Scientist: The target is the ribosomal processing cysteine protease Prp from Clostridia: MITVNIVRDKSGFIWQYIVDGHAGYDEAGKDIICAAVTAVAYTGINALMELAGIKSYGLENGYMICSVPTDISPELKEKVSIILETVAVGFKQLELSYGDYVTVLDEEV

The starting minibinder is: GPSMEEEMRDLIEQLREVAEEDPELREDAEKLISMLEDALENGPPDNIFMIMSMAEFLIFMYEMRKRAQ

The two are predicted to dock like this:
Amino acid sequence: MITVNIVRDKSGFIWQYIVDGHAGYDEAGKDIICAAVTAVAYTGINALMELAGIKSYGLENGYMICSVPTDISPELKEKVSIILETVAVGFKQLELSYGDYVTVLDEEV
Amino acid sequence: GPSMEEEMRDLIEQLREVAEEDPELREDAEKLISMLEDALENGPPDNIFMIMSMAEFLIFMYEMRKRAQ
């Protein structure tokens, strides 16, 4: 099971997503699903850098963690929000297509 | 086709070039090498396909950065 956690603040602004890839290696087709999830995750990371100037990627113990600083300007927050909402759409579409292998949790803190 | 072990060793070799040649990608390349080496020694973890996919994308980013110069 691949788990994607989307983390929002109280205003609904996405400031973090976390990818945990416990898909297992003994089932056919899981390498393609992992590749798809990874592509969406790196799209967010690379778009933040190239379009918003934010370097926010972290790789820890097999988790991908993308976090955005919370003390950025309103103009930058709008750009970041479009990027990260697009990434969230991508993850949710993968969940719709591969719901036995991909779970998306969307939570406010 | 190549076994998973052969694929992991090939990724490690390519990641070593990334770590040596690209200071921006070095830290991530070294982390992925460590994970793949652990998988070869102790058996693949449940997230091995995610690790291999991340390695493939990092190598691709390196190749694109190198060609853009």

All structures and effects here come from computation, not experiment.

The first step swaps binder Met54, which touches target Tyr42, Leu59 and Met64, and Phe57, which touches target Thr38, Ala39 and Tyr42. What's the verdict on p.Met54Tyr with p.Phe57Leu?

Colleague: Unfavorable: weaker predicted binding, with no reliable placement. Tyrosine may crowd this face of the binder's third helix, or leucine may cover too little.

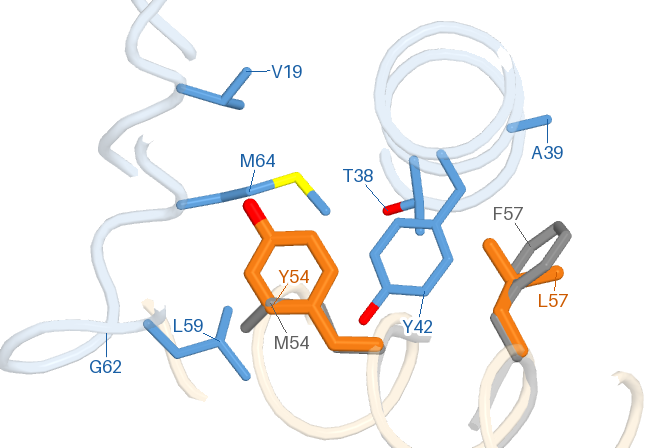
Swaps p.Met54Tyr and p.Phe57Leu near target Tyr42 and Leu59, with old side chains gray, new ones orange and target residues blue. Here and below, any dashes link polar atoms that lie close in one sampled model; a bond that most other predictions lack is treated as absent in the text.

Scientist: Would p.Met54Val with p.Phe57Tyr, at those same contacts, bind better or worse?

Colleague: Better; predicted binding improves, making this the parent sequence. Both positions keep their partners. Binder Ser53 gains a hydrogen bond to the target's Cys34 backbone, while binder Phe49 loses target Asp31 and Cys34. A compact residue beside a ring may seat the helix better, though neither swap is isolated.

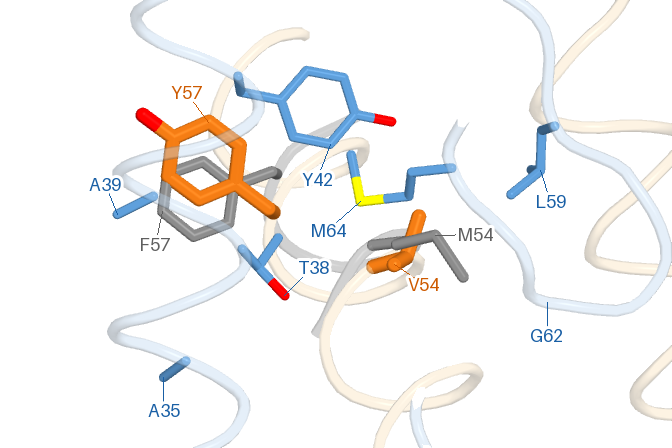
Swaps p.Met54Val and p.Phe57Tyr near target Thr38, Tyr42 and Met64.

Scientist: Binder Asn47 touches target Gly21, and binder Met50 touches target Ile2, Gly21, Cys34 and Val37. Does p.Asn47Ser with p.Met50Phe strengthen the hold?

Colleague: Yes, it strengthens modelled binding, and both swaps carry forward. Ser47 meets target His22, and Phe50 lies against target Val19, Gly21, Gly62 and Met64. Binder Met35 gains target Glu60, and binder Asp46 gains a backbone hydrogen bond with target Gly24. The glycines plausibly leave room for a flat ring.

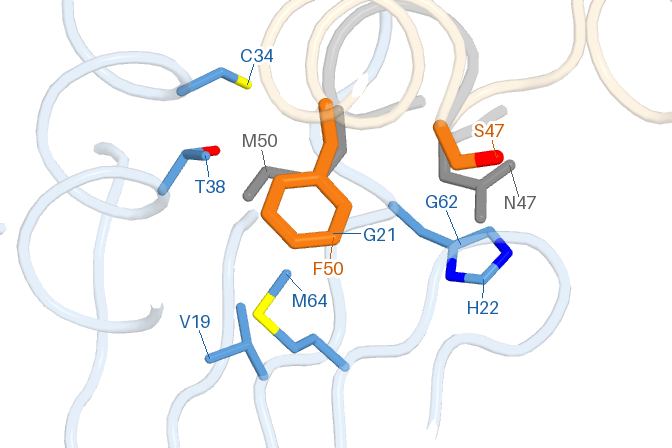
Swaps p.Asn47Ser and p.Met50Phe near target Val19, His22 and Met64.

Scientist: The binder's Tyr57 covers target Thr38, Ala39 and Tyr42. Does p.Tyr57Thr weaken or strengthen the association?

Colleague: It weakens it greatly in the predictions. Threonine keeps only target Tyr42, and binder Phe49 loses target Lys30. Threonine seems too short to span this stretch of target helix.

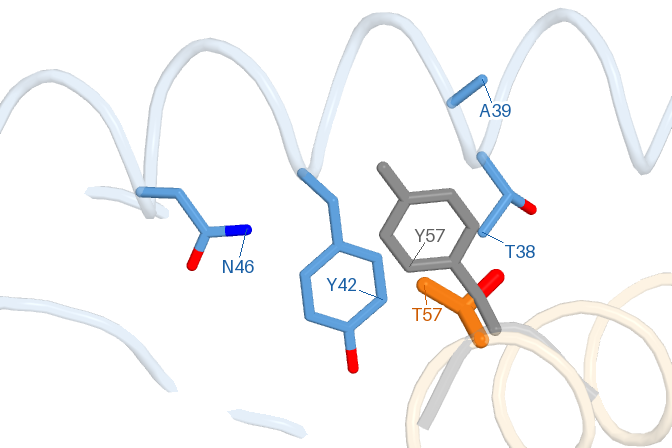
Swap p.Tyr57Thr near target Thr38, Ala39 and Tyr42.

Scientist: Binder Ile48 rests on target Tyr25, and binder Phe50 occupies the glycine-lined patch. What's the verdict on p.Ile48Ser with p.Phe50Met?

Colleague: Unfavorable: much weaker predicted binding. Ser48 has no lasting contact, and Met50 meets target Gly21, Cys34, Val37 and Thr38. Binder Lys31 gains target Leu59, but hydrogen bonds to target Tyr57 and Gly24 disappear. Either swap could cost hydrophobic packing.

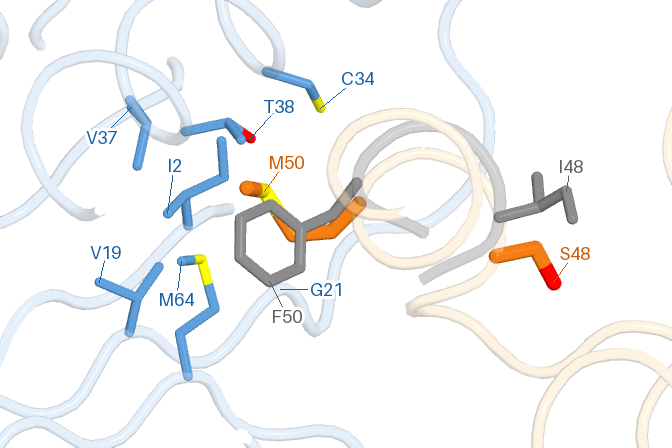
Swaps p.Ile48Ser and p.Phe50Met with target Gly21, Cys34 and Val37.

Scientist: Suppose I order p.Phe50Leu alone, in that same patch. Is it better or worse than the parent sequence?

Colleague: Worse; expected binding drops sharply. Leucine retains only target Val19, suggesting that hydrophobicity is insufficient without the ring's reach and flat face.

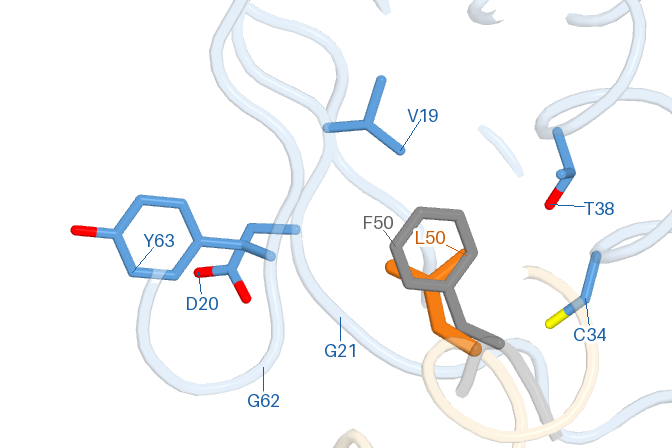
Swap p.Phe50Leu near target Val19, Gly21 and Gly62.

Scientist: Asp46, in a binder loop, touches target His22 and forms backbone-to-backbone hydrogen bonds with target Ala23 and Gly24. Does p.Asp46Phe strengthen the hold?

Colleague: No, computed binding gets far weaker, and the binder's position becomes uncertain. Although those bonds use the backbone, aspartate may support the loop shape that aligns them.

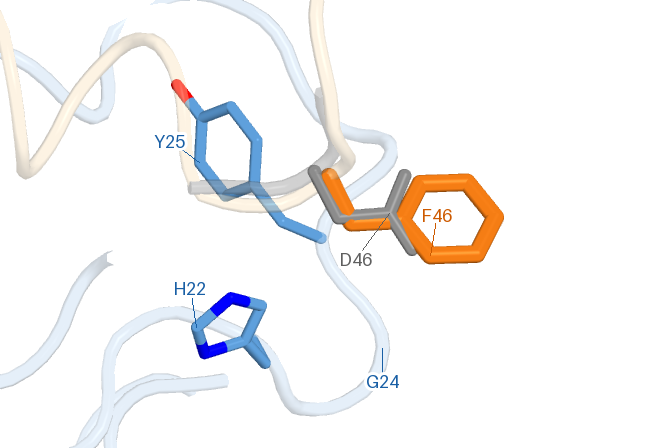
Swap p.Asp46Phe near target His22, Gly24 and Tyr25.

Scientist: Asp28, in the binder's second helix, touches and hydrogen-bonds to target Tyr57. Does p.Asp28Ala, with p.Asp46Leu in that loop, weaken or strengthen the association?

Colleague: It is predicted to weaken it severely, leaving no dependable arrangement. Another hydrophobic residue may disturb the loop, although removing Asp28 could also contribute.

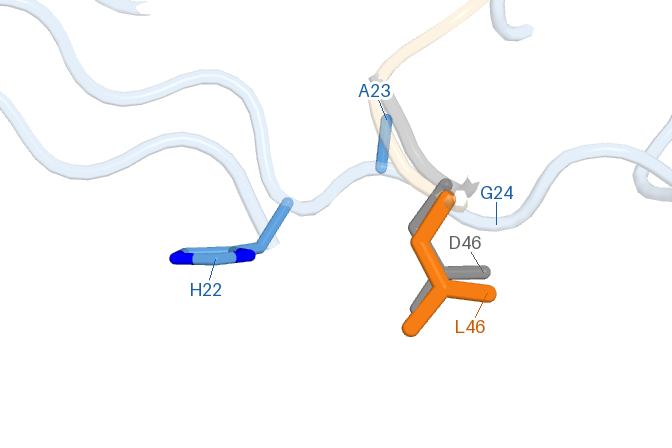
Swap p.Asp46Leu near target His22, Ala23 and Gly24.

Scientist: Binder Lys31 forms a salt bridge with target Glu60, and binder Met35 touches target Leu59, Glu60 and Asn61. What's the verdict on p.Lys31Ser with p.Met35Asn?

Colleague: Indifferent: no real predicted change, so the parent sequence stays. Ser31 only grazes target Leu59, and Asn35 grazes target Asn61. The original contacts apparently add little, perhaps because water competes for the salt bridge.

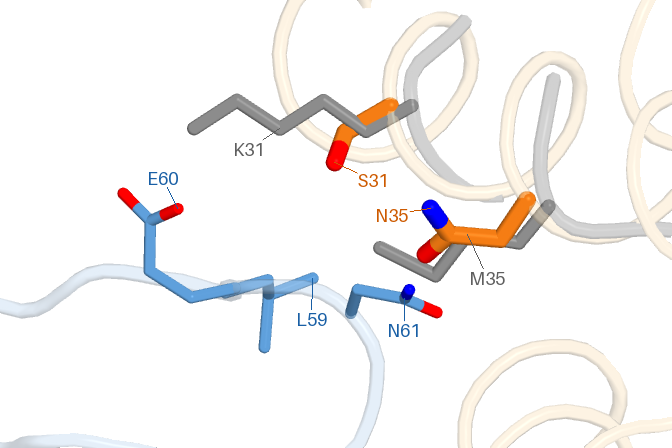
Swaps p.Lys31Ser and p.Met35Asn near target Leu59, Glu60 and Asn61.

Scientist: This step returns to binder Phe50, against target Val19, Gly21, Gly62 and Met64. Would p.Phe50Gly bind better or worse?

Colleague: Worse; modelled binding drops steeply, and no trustworthy complex emerges. Removing the side chain probably empties the patch, and glycine may also loosen the helix.

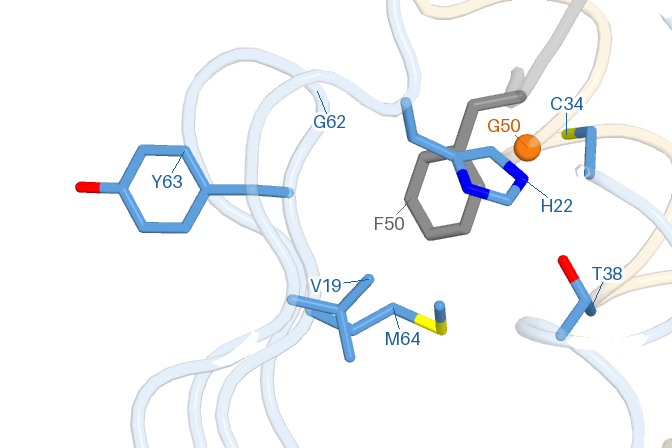
Swap p.Phe50Gly near target Val19, Gly62 and Met64.

Scientist: Binder loop residue Pro45 brushes target Tyr25, while binder Tyr57 covers target Thr38, Ala39 and Tyr42. Does p.Pro45Asp with p.Tyr57Leu strengthen the hold?

Colleague: No, predicted binding gets much weaker, without a settled placement. Losing proline's rigidity or tyrosine's broad surface could explain it, but this step cannot separate them.

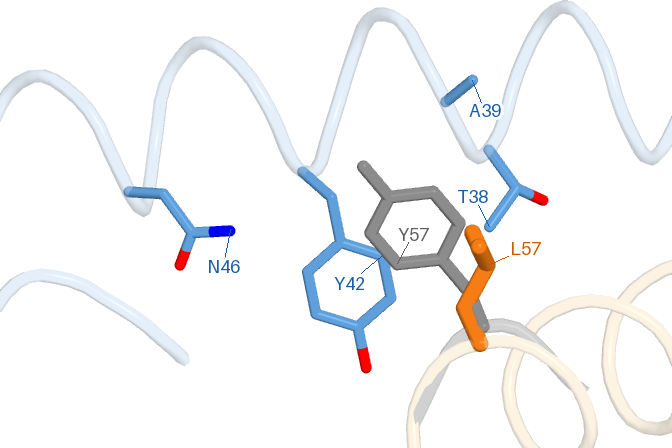
Swap p.Tyr57Leu near target Thr38, Ala39 and Tyr42.

Scientist: Met61, late in the binder's third helix, leans on target Tyr42. Does p.Met61Val weaken or strengthen the association?

Colleague: It weakens the computed association greatly. Valine makes no persistent contact, and binder Glu24 loses its salt bridge with target Lys55. Reaching the target's ring probably takes methionine's length.

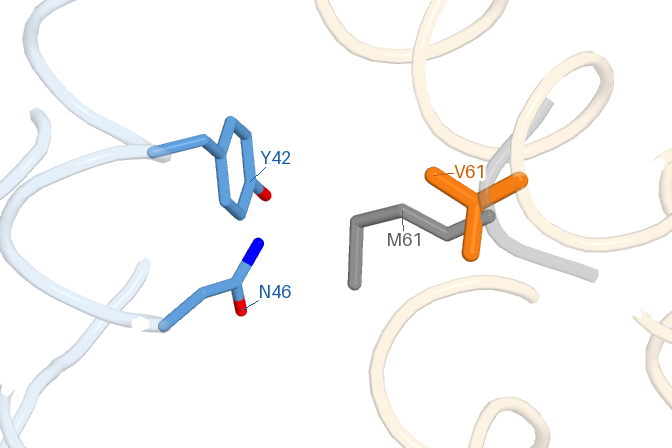
Swap p.Met61Val near target Tyr42 and Asn46.

Scientist: What's the verdict on p.Phe50Trp, enlarging the binder's ring in the glycine-lined patch?

Colleague: Unfavorable: weaker predicted binding. Tryptophan keeps the same partners, and binder Ser53 gains a hydrogen bond to the target's Ala35 backbone, but binder Asp46 loses its bond with target Ala23. The extra bulk may displace the neighboring loop.

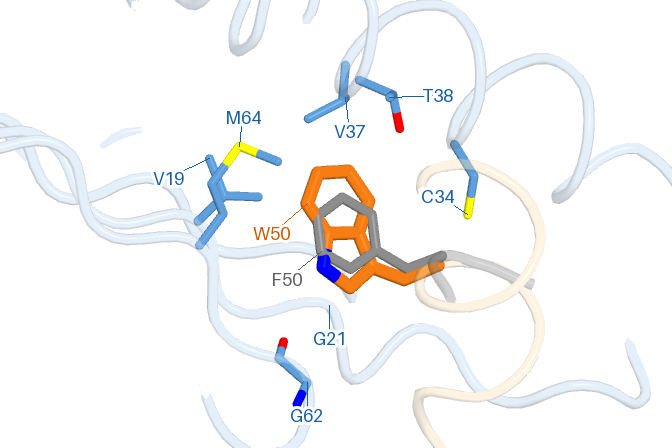
Swap p.Phe50Trp near target Val19, Gly21, Gly62 and Met64.

Scientist: I'm considering p.Asp28Tyr, replacing the binder aspartate that hydrogen-bonds to target Tyr57. Does it bind better or worse?

Colleague: Better; expected binding improves, and this becomes the parent sequence. Tyr28 hydrogen-bonds to the backbone of target Tyr57 and lies against both that residue and target Leu59. The ring likely adds nonpolar coverage while its hydroxyl supplies a polar link.

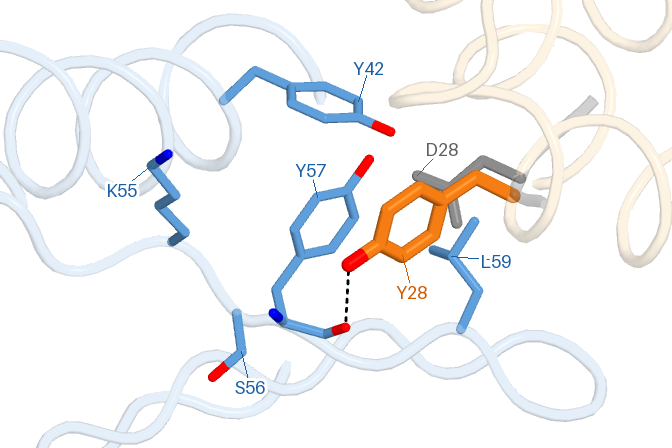
Swap p.Asp28Tyr near target Tyr57 and Leu59.

Scientist: Binder Ser53 hydrogen-bonds to target Thr38 and the Cys34 backbone, while binder Tyr57 covers the same target helix. Does p.Ser53Glu with p.Tyr57Phe strengthen the hold?

Colleague: No, modelled binding gets far weaker, with no clear docking arrangement. Phenylalanine made those contacts in the starting design, so I suspect the larger, charged glutamate, though its effect isn't isolated.

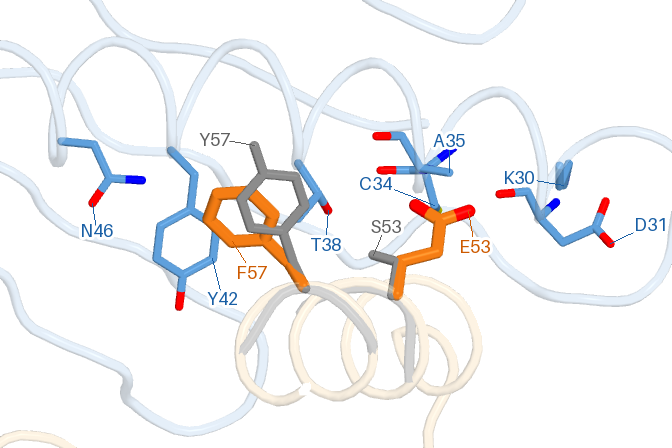
Swaps p.Ser53Glu and p.Tyr57Phe, overlaid on the parent sequence's pose, near target Cys34, Thr38 and Tyr42.

Scientist: Binder Tyr28 contacts target Tyr57 and Leu59, and binder Asp46 pairs with target Ala23 and Gly24. Does p.Tyr28Phe with p.Asp46Gln weaken or strengthen the association?

Colleague: It weakens it sharply in the predictions, leaving the contacts unresolved. Phenylalanine lacks the hydrogen-bonding hydroxyl, and glutamine, though polar, may not support the loop as aspartate does. Either could matter.

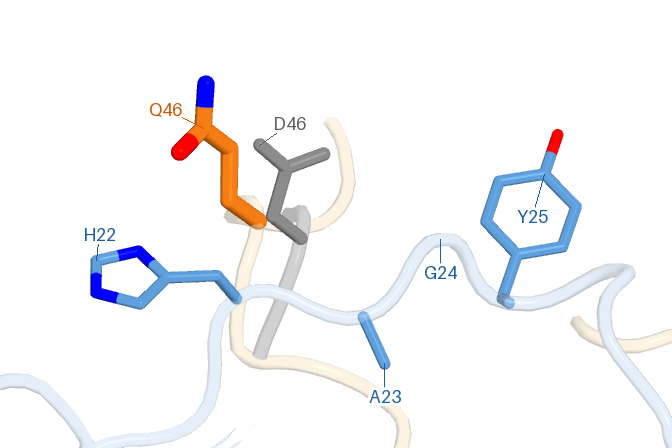
Swap p.Asp46Gln near target His22, Ala23 and Gly24.

Scientist: Binder Ser47 touches target His22, and binder Met61 touches target Tyr42. What's the verdict on p.Ser47Ala with p.Met61Tyr?

Colleague: Unfavorable: much weaker predicted binding, with no reliable contacts to explain it. Serine may stabilize the start of its helix, or a rigid ring may fit poorly where methionine could bend.

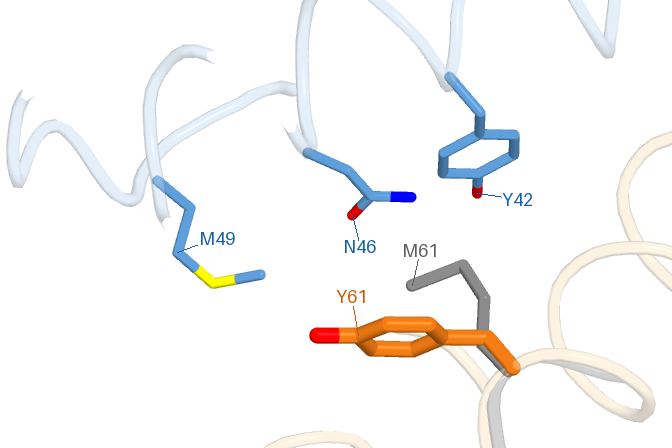
Swap p.Met61Tyr, overlaid on the parent sequence's pose, near target Tyr42 and Asn46.

Scientist: Which design comes out best overall?

Colleague: The one carrying p.Asp28Tyr, p.Asn47Ser, p.Met50Phe, p.Met54Val and p.Phe57Tyr. It is predicted to bind far better than the start, with a confidently modelled interface.

Its sequence is: GPSMEEEMRDLIEQLREVAEEDPELREYAEKLISMLEDALENGPPDSIFFIMSVAEYLIFMYEMRKRAQ

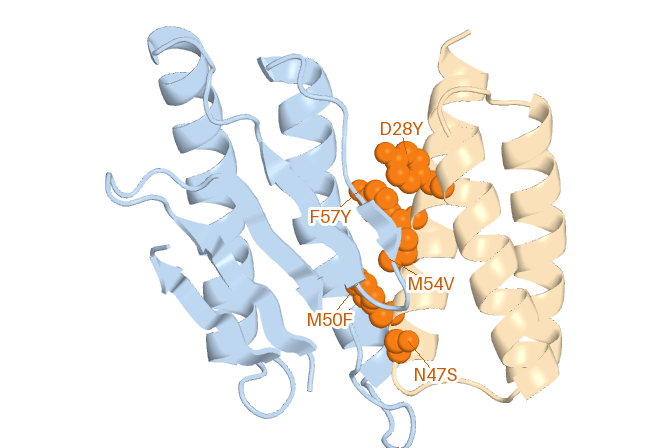
The final complex, with the target pale blue, the binder pale orange and side chains that differ from the start as orange spheres.

Scientist: What does this target want from a binder?

Colleague: The predictions favor a closely fitted third helix. Binder position 50 prefers phenylalanine against the target's glycine-lined patch: leucine and glycine fare far worse, and tryptophan also falls short. Position 57 favors an aromatic ring across target Thr38, Ala39 and Tyr42, and position 61 favors long, flexible methionine. Small, polar Ser47 and Ser53, hydrophobic Ile48 and compact Val54 also appear to suit the binder, though that evidence comes from paired swaps.

Outside that helix, the predictions favor tyrosine at binder position 28 and aspartate at 46, while 31 and 35 tolerate smaller polar residues. They argue against replacing the loop aspartate, shortening the side chains at 50, 57 or 61 and, less certainly, adding bulk at 53 or 54.